# Antibody replacements at the strands and loops of a clostridial cupin

The target was a cupin domain-containing protein from Clostridia, possibly one domain of a longer chain. The site combined exposed hydrophobic side chains with scattered charges, spread over strands and loops. All structures and effects on binding described here were calculated, not measured.

Target sequence: MIRRKDELTKVVGPIEGGKGNITRELLIEGDELKNQAKVFAKLSVPVGGSVGLHEHNKDYEVYYILSGKGEVLDGDKIVQVNEGDVVYAINTKHYIENIGDEELVFLAVIINL

Starting antibody Fv: VH: EVQLVESGGGLVQPGGSLRLSCAASGYDIDQGKTNWVRQAPGKGLEWMGWIHLSIDKIIYADSVKGRFTFSLDTSKSTAYLQMNSLRAEDTAVYYCARTLTGVILAYWGQGTLVTVSS VL: DIQMTQSPSSLSASVGDRVTITCKASQNIDDNLAWYQQKPGKAPKALIYSASKLESGVPYRFSGSGSGTDFTLTISSLQPEDFATYYCQQNYDYPYTFGQGTKVEIK

Predicted starting complex, target first:
């Protein structure tokens, strides 16, 4: 099965109390996730936008940065992330903020434990 | 319109304490980063750190860590800089500054002068 | 910490002159550099972000260039209101350090 980019389900709104409206394009969804993942989506964060501070329990989250410039919490450190970087969050609070001057785009995957 | 107004500067003796205020208007102060920057007389700018309430994070530059504390009062739309154990080298104009997008400091207050002298 | 070194520390110039100010980072910062203008008794004003992009409302006679460690602010034709001190600031890694400043004075 091939899903074309213009056929993706889009969900627009704030995420985890962050700033701005985040566009989530669902790459696979519903029964396709096989109860193994909660999210498998491409996220687009507007300039100055963010996915708010949140914590993972009984799951973990991976971001793969496709374009733009982000800022994340990695343990106690605030770290810049760029195209090609990977964020891995398990048993910790994290967020991501768009600190660039164009859209921050990343793949987001939340895997059940 | 975004505005920032510092207040609370003045003359203080070494070892003393002072609290600066940064009154903010035209935006939601609990979103984003409120930065503090100081400038000693005849010297350059020194970034002191920021507070970002919505992610529960404060970053201090090493020069002020331990002696200075950042805080916010969202009900008053005001940021605070508490300065303790003041020294002569803390004599400076203190600015609050802010981004709305990105990391550039696009909005600055007018500054408030702190003089530490016996 | 990332050290930012500006050159020159001061310069004298006439209205209409082309002025060039440089900023050198102690390590690669990609394009994560901003330029600020400060007039005596005033707060700094943002001019350039991302090394080369003009902030809204900044005249086109200002331009920025560079990436990595070497950056340049250029004023193509100096105007009377441009006599000020200019600062670079890196925003690649905390602490977000400023250069020591470059004072542009009337000749």
């Amino acid at each position: 099965m091939i899903r074309r980019k213009d056929e993706l389900t889009k969900v627009v709104g704030p995420i985890e109390g962050g700033k701005g409206n985040i566009t989530r394009e669902l790459l696979i969804e519903g029964d396709e996730l096989k109860n193994q993942a909660k999210v498998f989506a491409k996220l687009s964060v507007p300039v100055g936008g963010s996915v708010g501070l949140h914590e993972h329990n009984k799951d973990y989250e991976v971001y793969y940065i496709l374009s733009g410039k982000g800022e994340v919490l990695d343990g106690d450190k605030i770290v810049q992330v760029n195209e090609g970087d990977v964020v891995y969050a398990i048993n910790t609070k994290h967020y991501i903020e768009n600190i660039g001057d164009e859209e921050l785009v990343f793949l987001a995957v939340i895997i059940n434990l | 319109e975004v505005q920032l107004v510092e207040s609370g500067g003045g003359l203080v003796q070494p070892g003393g304490s002072l609290r600066l205020s940064c009154a903010a208007s035209g935006y939601d102060i609990d979103q984003g980063k409120t930065n503090w920057v100081r400038q000693a007389p005849g010297k350059g700018l020194e970034w002191m750190g920021w507070i970002h309430l919505s992610i529960d994070k404060i970053i201090y530059a090493d020069s002020v860590k331990g002696r200075f504390t950042f805080s916010l009062d969202t009900s008053k739309s005001t940021a605070y800089l508490q300065m303790n154990s003041l020294r002569a080298e803390d004599t400076a104009v203190y600015y609050c500054a802010r981004t709305l997008t990105g990391v550039i400091l696009a909005y600055w207050g007018q500054g408030t002068l702190v003089t530490v002298s016996s | 910490d990332i050290q930012m070194t500006q050159s020159p520390s001061s310069l004298s110039a006439s209205v209409g002159d082309r002025v060039t100010i440089t900023c050198k980072a102690s390590q690669n910062i990609d394009d994560n550099l901003a330029w600020y203008q400060q007039k005596p008794g005033k707060a700094p004003k943002a001019l350039i972000y991302s090394a080369s992009k003009l902030e809204s409302g900044v005249p086109y006679r200002f331009s920025g260039s560079g990436s990595g460690t070497d950056f340049t602010l250029t004023i193509s034709s100096l105007q009377p209101e441009d006599f000020a001190t200019y600062y670079c600031q890196q925003n690649y890694d905390y602490p977000y350090t400023f250069g020591q400043g470059t004072k542009v004075e009337i000749k």

Numbering runs sequentially along each chain. H: and L: mark the antibody's heavy and light chains, and unprefixed residues belong to the target. Each step was compared with the reference, the best design up to then.

## The heavy-chain loops and their neighbours

Step 1 made H:Ile55→Gln + H:Gly102→Asp. The isoleucine, in CDR-H2, had rested against Leu53 and Tyr95, while the CDR-H3 glycine grazed Asn98 and Ile99. The pair was predicted to destabilize the complex. No reliable pose emerged, but polar groups may have suited these largely hydrophobic spots poorly.

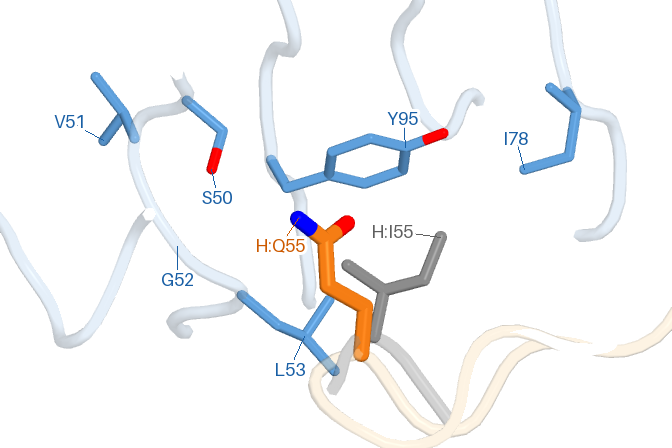
H:Ile55→Gln overlaid on the earlier pose near Leu53 and Tyr95, with the old side chain gray, the new one orange and target residues blue. Each close-up shows one of several predicted models, with close polar atoms joined by dashes; the text goes by what most predictions agree on, which may be fewer bonds.

Step 2 combined H:Lys57→Ala + H:Gly102→Tyr + L:Tyr94→Phe. Besides the glycine's light contact, this involved a lysine lying on Leu73 and Ile78 and hydrogen-bonding to the Asp76 backbone, and a CDR-L3 tyrosine touching Ile78 and hydrogen-bonding to Glu71. By the score, the variant was far inferior. Its placement was uncertain, so lost packing at H:57 and crowding at H:102 remained guesses.

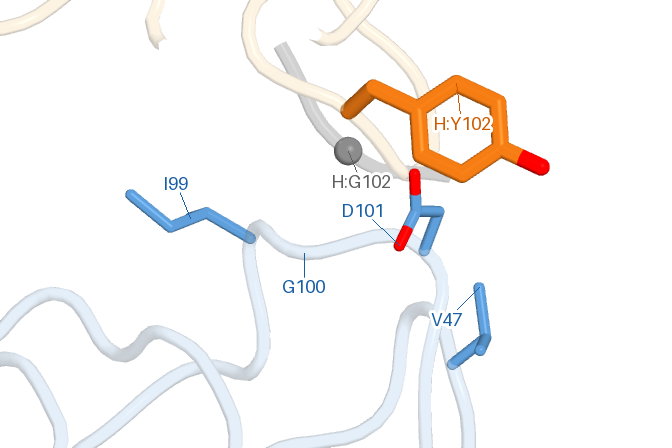
H:Gly102→Tyr beside Val47, Ile99, Gly100 and Asp101.

In step 3, H:Trp50→Tyr + L:Tyr49→Ile replaced a ring contacting Ile78 and a framework ring contacting Asp101. Predicted stability was essentially unchanged, and the reference stayed. The new tyrosine only brushed Glu71 and Ile78, and the isoleucine found no lasting partner. New contacts, from H:His52 to Tyr95 and L:Tyr96 to Glu71, may have compensated.

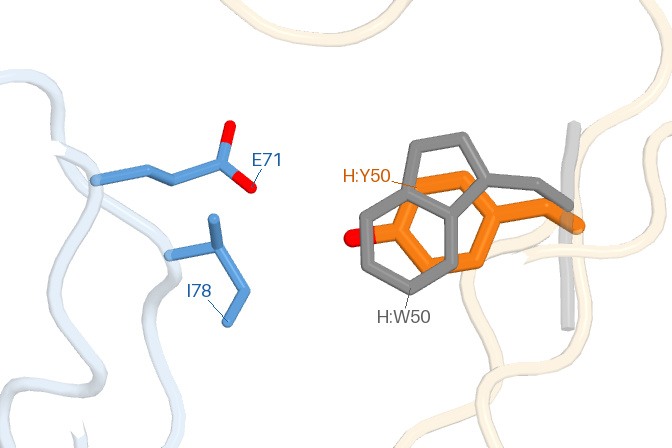
H:Trp50→Tyr near Glu71 and Ile78.

Step 4 introduced H:Ile59→Arg + H:Thr101→Asp, where the isoleucine had skimmed Ile78 and the threonine had sat against Val47 and Gly48. A large destabilization was predicted. The model could not place this variant confidently; charges facing nonpolar surface plausibly cost more in lost hydration than they returned.

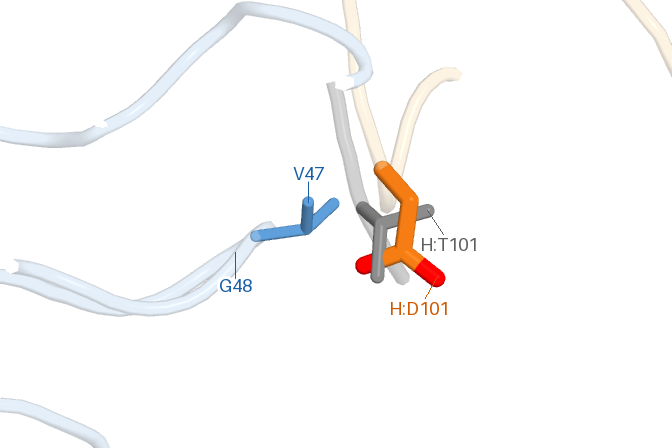
H:Thr101→Asp next to Val47 and Gly48.

Step 5 paired H:Gln31→Asp + H:Lys57→Phe. The CDR-H1 glutamine had leaned on Lys19, and the lysine on Leu73 and Ile78, with its bond to the Asp76 backbone. This pair was predicted to stabilize the complex, and both replacements entered the reference. The phenylalanine covered Leu73, Asp76 and Ile78, the aspartate stayed against Lys19, and L:Tyr96 gained a hydrogen bond to Glu71. A ring on hydrophobic surface and an acid near a lysine could each have helped.

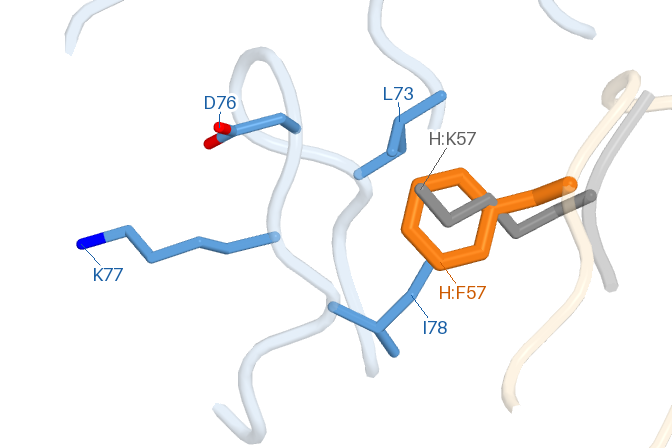
H:Lys57→Phe among Leu73, Asp76, Lys77 and Ile78.

Step 6 tried H:Ile55→Val + H:Phe57→Ile + L:Tyr49→Pro, whose old side chains had met, respectively, Leu53 and Tyr95, the Leu73 patch, and Asp101. The result was much inferior by the score. No dependable pose was available, though smaller side chains may have covered less surface and proline may have strained the framework.

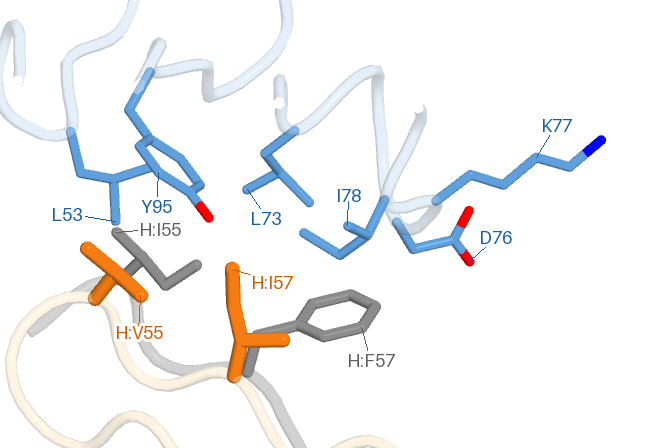
H:Phe57→Ile + H:Ile55→Val with Leu53, Leu73, Ile78 and Tyr95.

## The charged residues and hydrophobic patches

Step 7 was H:Asp31→Arg + L:Asp31→Asn + L:Tyr96→Glu. The heavy-chain aspartate had touched Lys19, the light-chain one had formed a salt bridge with Lys69, and the tyrosine had bonded to Glu71. These were predicted to destabilize the complex strongly. The pose was unresolved, but losing a salt bridge while putting like charges near Lys19 and Glu71 was a likely cause.

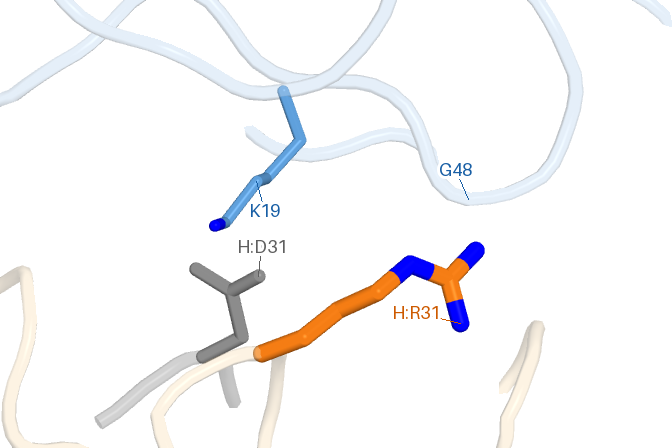
H:Asp31→Arg near Lys19 and Gly48.

For step 8, H:Ile55→Val + H:Gly102→Lys + L:Tyr49→Thr altered residues that had contacted Leu53 and Tyr95, Ile99 (faintly), and Asp101. The score rated it inferior. Valine kept Tyr95 but lost Leu53, threonine had no steady partner, and lysine merely skirted Ile99 through Asp101. Thinner packing may explain the decline.

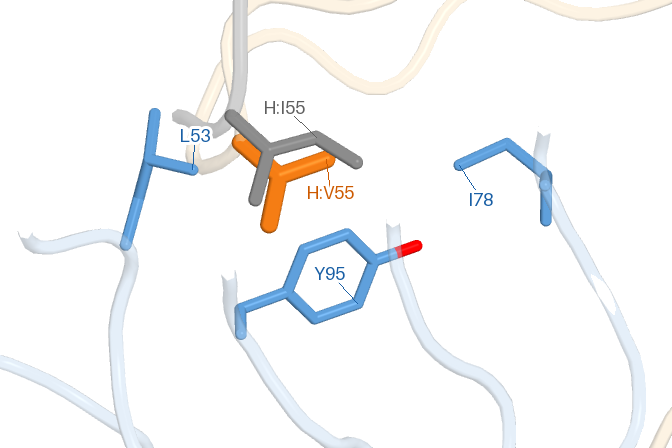
H:Ile55→Val with Leu53, Ile78 and Tyr95.

Step 9 brought H:Trp50→Leu + H:Ile59→Val + L:Tyr49→Leu. Both heavy-chain residues had by then been pressing on Ile78, and the tyrosine on Asp101. The prediction was a marked destabilization. None of the new side chains held a contact, and H:Phe57 slipped off Leu73 and Asp76. Although H:Ile55 reached Ile78, the smaller residues apparently could not support the surrounding cluster.

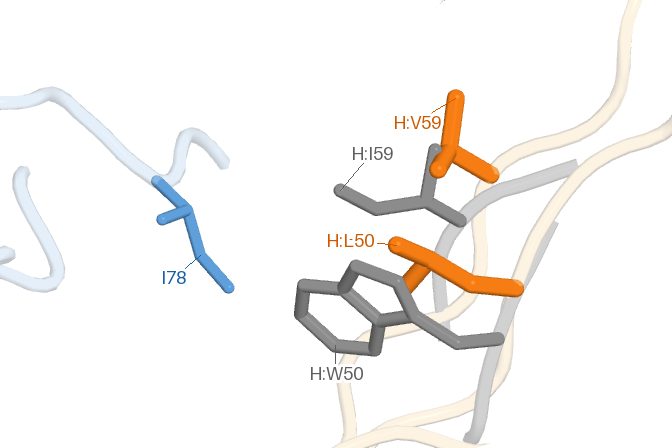
H:Trp50→Leu + H:Ile59→Val around Ile78.

## The light-chain loops and the rim

Step 10 made L:Asn32→Asp + L:Asn91→Tyr. The first asparagine had hydrogen-bonded to Lys69 and Gln80, and the second had barely reached Gln80. This design scored as inferior. The aspartate formed a salt bridge with Lys69 but let go of Gln80, the tyrosine remained marginal, and the L:Tyr96 bond disappeared. With other hydrogen bonds gained, the contacts gave no clear explanation.

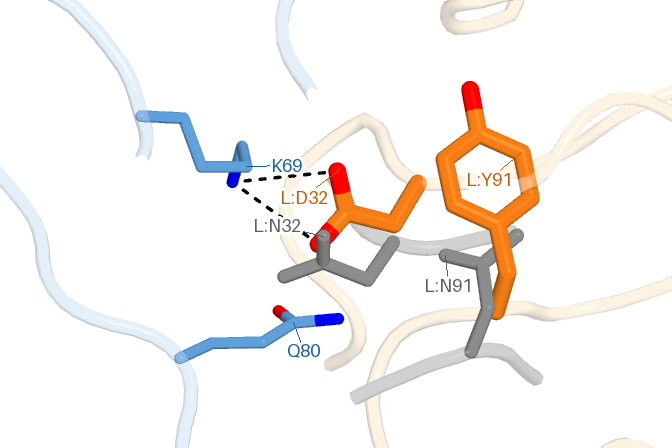
L:Asn32→Asp + L:Asn91→Tyr near Lys69 and Gln80.

In step 11, H:Gly102→Ala + L:Tyr94→Pro exchanged the glycine beside Ile99 and the tyrosine spanning Glu71 and Ile78. Together they were predicted to destabilize the complex. Alanine made a backbone hydrogen bond with Ile99, but proline made no stable contact, so uncovering Ile78 may have outweighed the gain.

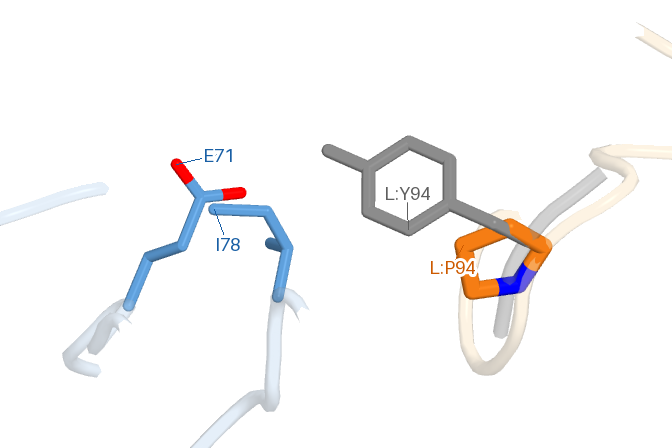
L:Tyr94→Pro beside Glu71 and Ile78.

Step 12 joined H:Asp31→Gly + H:Ile55→Val + H:Gly102→Asp, at positions that had faced Lys19, Leu53 and Tyr95, and Ile99. It proved far inferior by the score. Glycine's backbone bonded to Lys19, valine again missed Leu53, and aspartate hardly touched Ile99. Moving an acid from beside a lysine to near the target's Asp101 was probably unfavourable.

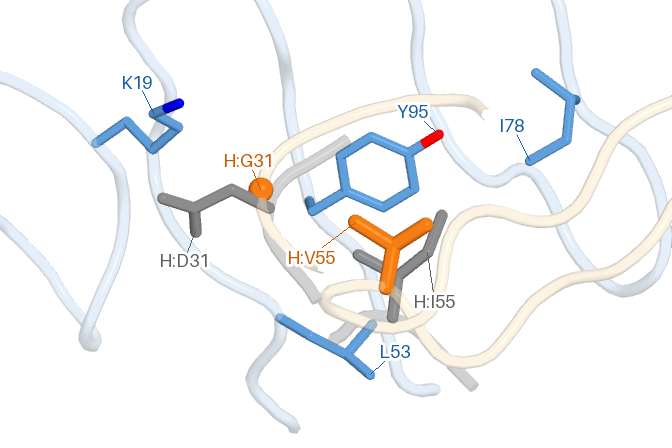
H:Ile55→Val + H:Asp31→Gly with Lys19, Leu53, Ile78 and Tyr95.

Step 13 used H:Phe57→Leu + L:Tyr92→Gln + L:Tyr94→Phe. The old rings had, in turn, covered the Leu73 patch, grazed Gln80, and spanned Glu71 and Ile78. The complex was predicted to be greatly destabilized. The new light-chain residues made backbone hydrogen bonds to Gln80 and Ile78, but leucine only brushed its patch, and contacts with Lys19 and Ile99 were lost. Added polar bonds seemingly could not make up for looser packing.

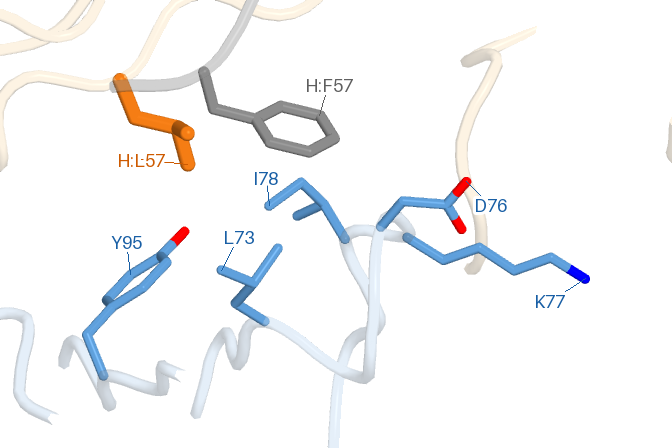
H:Phe57→Leu near Leu73, Asp76, Ile78 and Tyr95.

Step 14 applied H:Asp31→Ser + L:Tyr94→Glu to the Lys19 contact and the tyrosine on Glu71 and Ile78. The outcome was inferior by the score. Serine still touched Lys19, which gained a salt bridge from H:Asp28, but glutamate scarcely reached Ile78 and H:Ile59 came away from it. Reduced cover and repulsion from Glu71 were plausible causes.

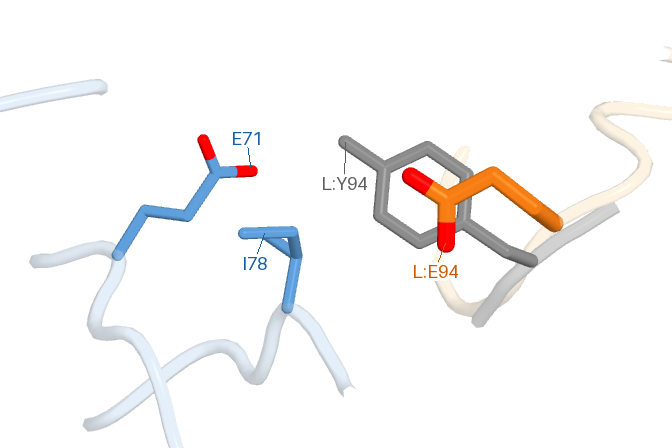
L:Tyr94→Glu next to Glu71 and Ile78.

## CDR-H3 and the loop around Asp101

Step 15 combined H:Thr101→Ile + H:Val103→Leu + L:Tyr49→Arg, whose old side chains had rested on Val47, Ile99 and Asp101, respectively. The set was predicted to stabilize the complex and became the reference. Isoleucine reached both Val47 and Asp101, leucine stayed on Ile99, arginine formed a salt bridge with Asp101, and H:Gly102 bonded backbone to backbone with Ile99. Fuller packing and charge pairing probably outweighed the loss of light-chain hydrogen bonds to Glu71 and Gln80, though no replacement was tested alone.

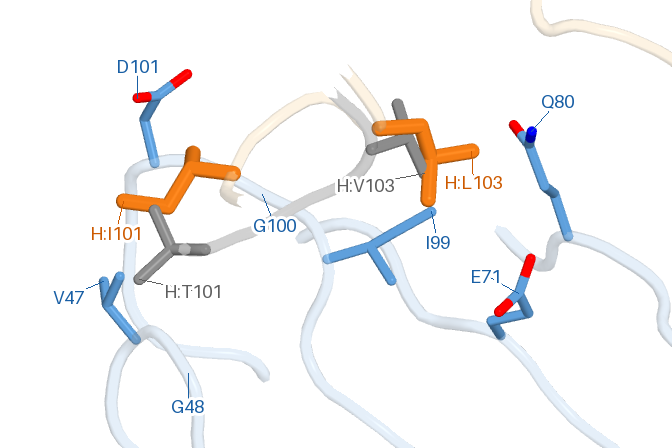
H:Thr101→Ile + H:Val103→Leu with Val47, Ile99, Gly100 and Asp101.

## What this target wants from a binder

The best design carried the replacements from steps 5 and 15. It was far superior to the start by the score, with a moderately confident predicted interface.

Final design: VH: EVQLVESGGGLVQPGGSLRLSCAASGYDIDDGKTNWVRQAPGKGLEWMGWIHLSIDFIIYADSVKGRFTFSLDTSKSTAYLQMNSLRAEDTAVYYCARTLIGLILAYWGQGTLVTVSS VL: DIQMTQSPSSLSASVGDRVTITCKASQNIDDNLAWYQQKPGKAPKALIRSASKLESGVPYRFSGSGSGTDFTLTISSLQPEDFATYYCQQNYDYPYTFGQGTKVEIK

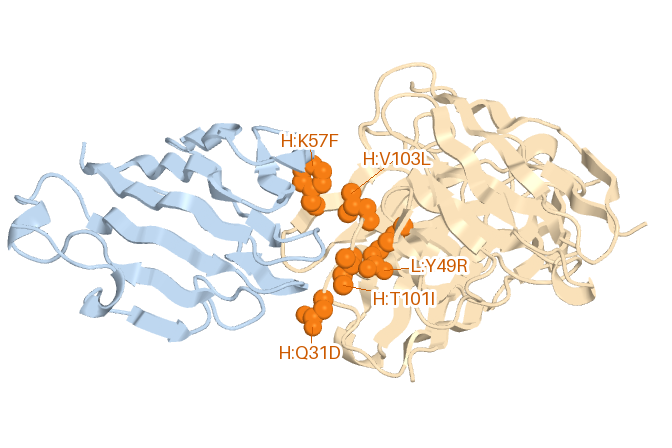
The whole final complex, target pale blue and binder pale orange, with side chains that differ from the start as orange spheres.

The predictions favoured broad hydrophobic cover of Leu73 and Ile78, with an aromatic ring at H:57 and H:Trp50, H:Ile59 and L:Tyr94 around Ile78. They also favoured H:Ile55 on Tyr95 and sizeable aliphatic residues at H:101 and H:103 against Val47 and Ile99, with glycine kept between them.

Around these patches, the modelled preference was for opposite charges: H:Asp31 with Lys19, L:Asp31 with Lys69, H:Lys33 with Glu71, and L:Arg49 and L:Lys53 with Asp101. The light-chain hydrogen bonds to Glu71 appeared dispensable.

Since replacements always came in groups, single-position lessons remained inferences. Overall, the predictions argued against shrinking the CDR-H2 hydrophobic residues, placing charges on nonpolar surface, setting like charges together, and trading close packing for extra hydrogen bonds.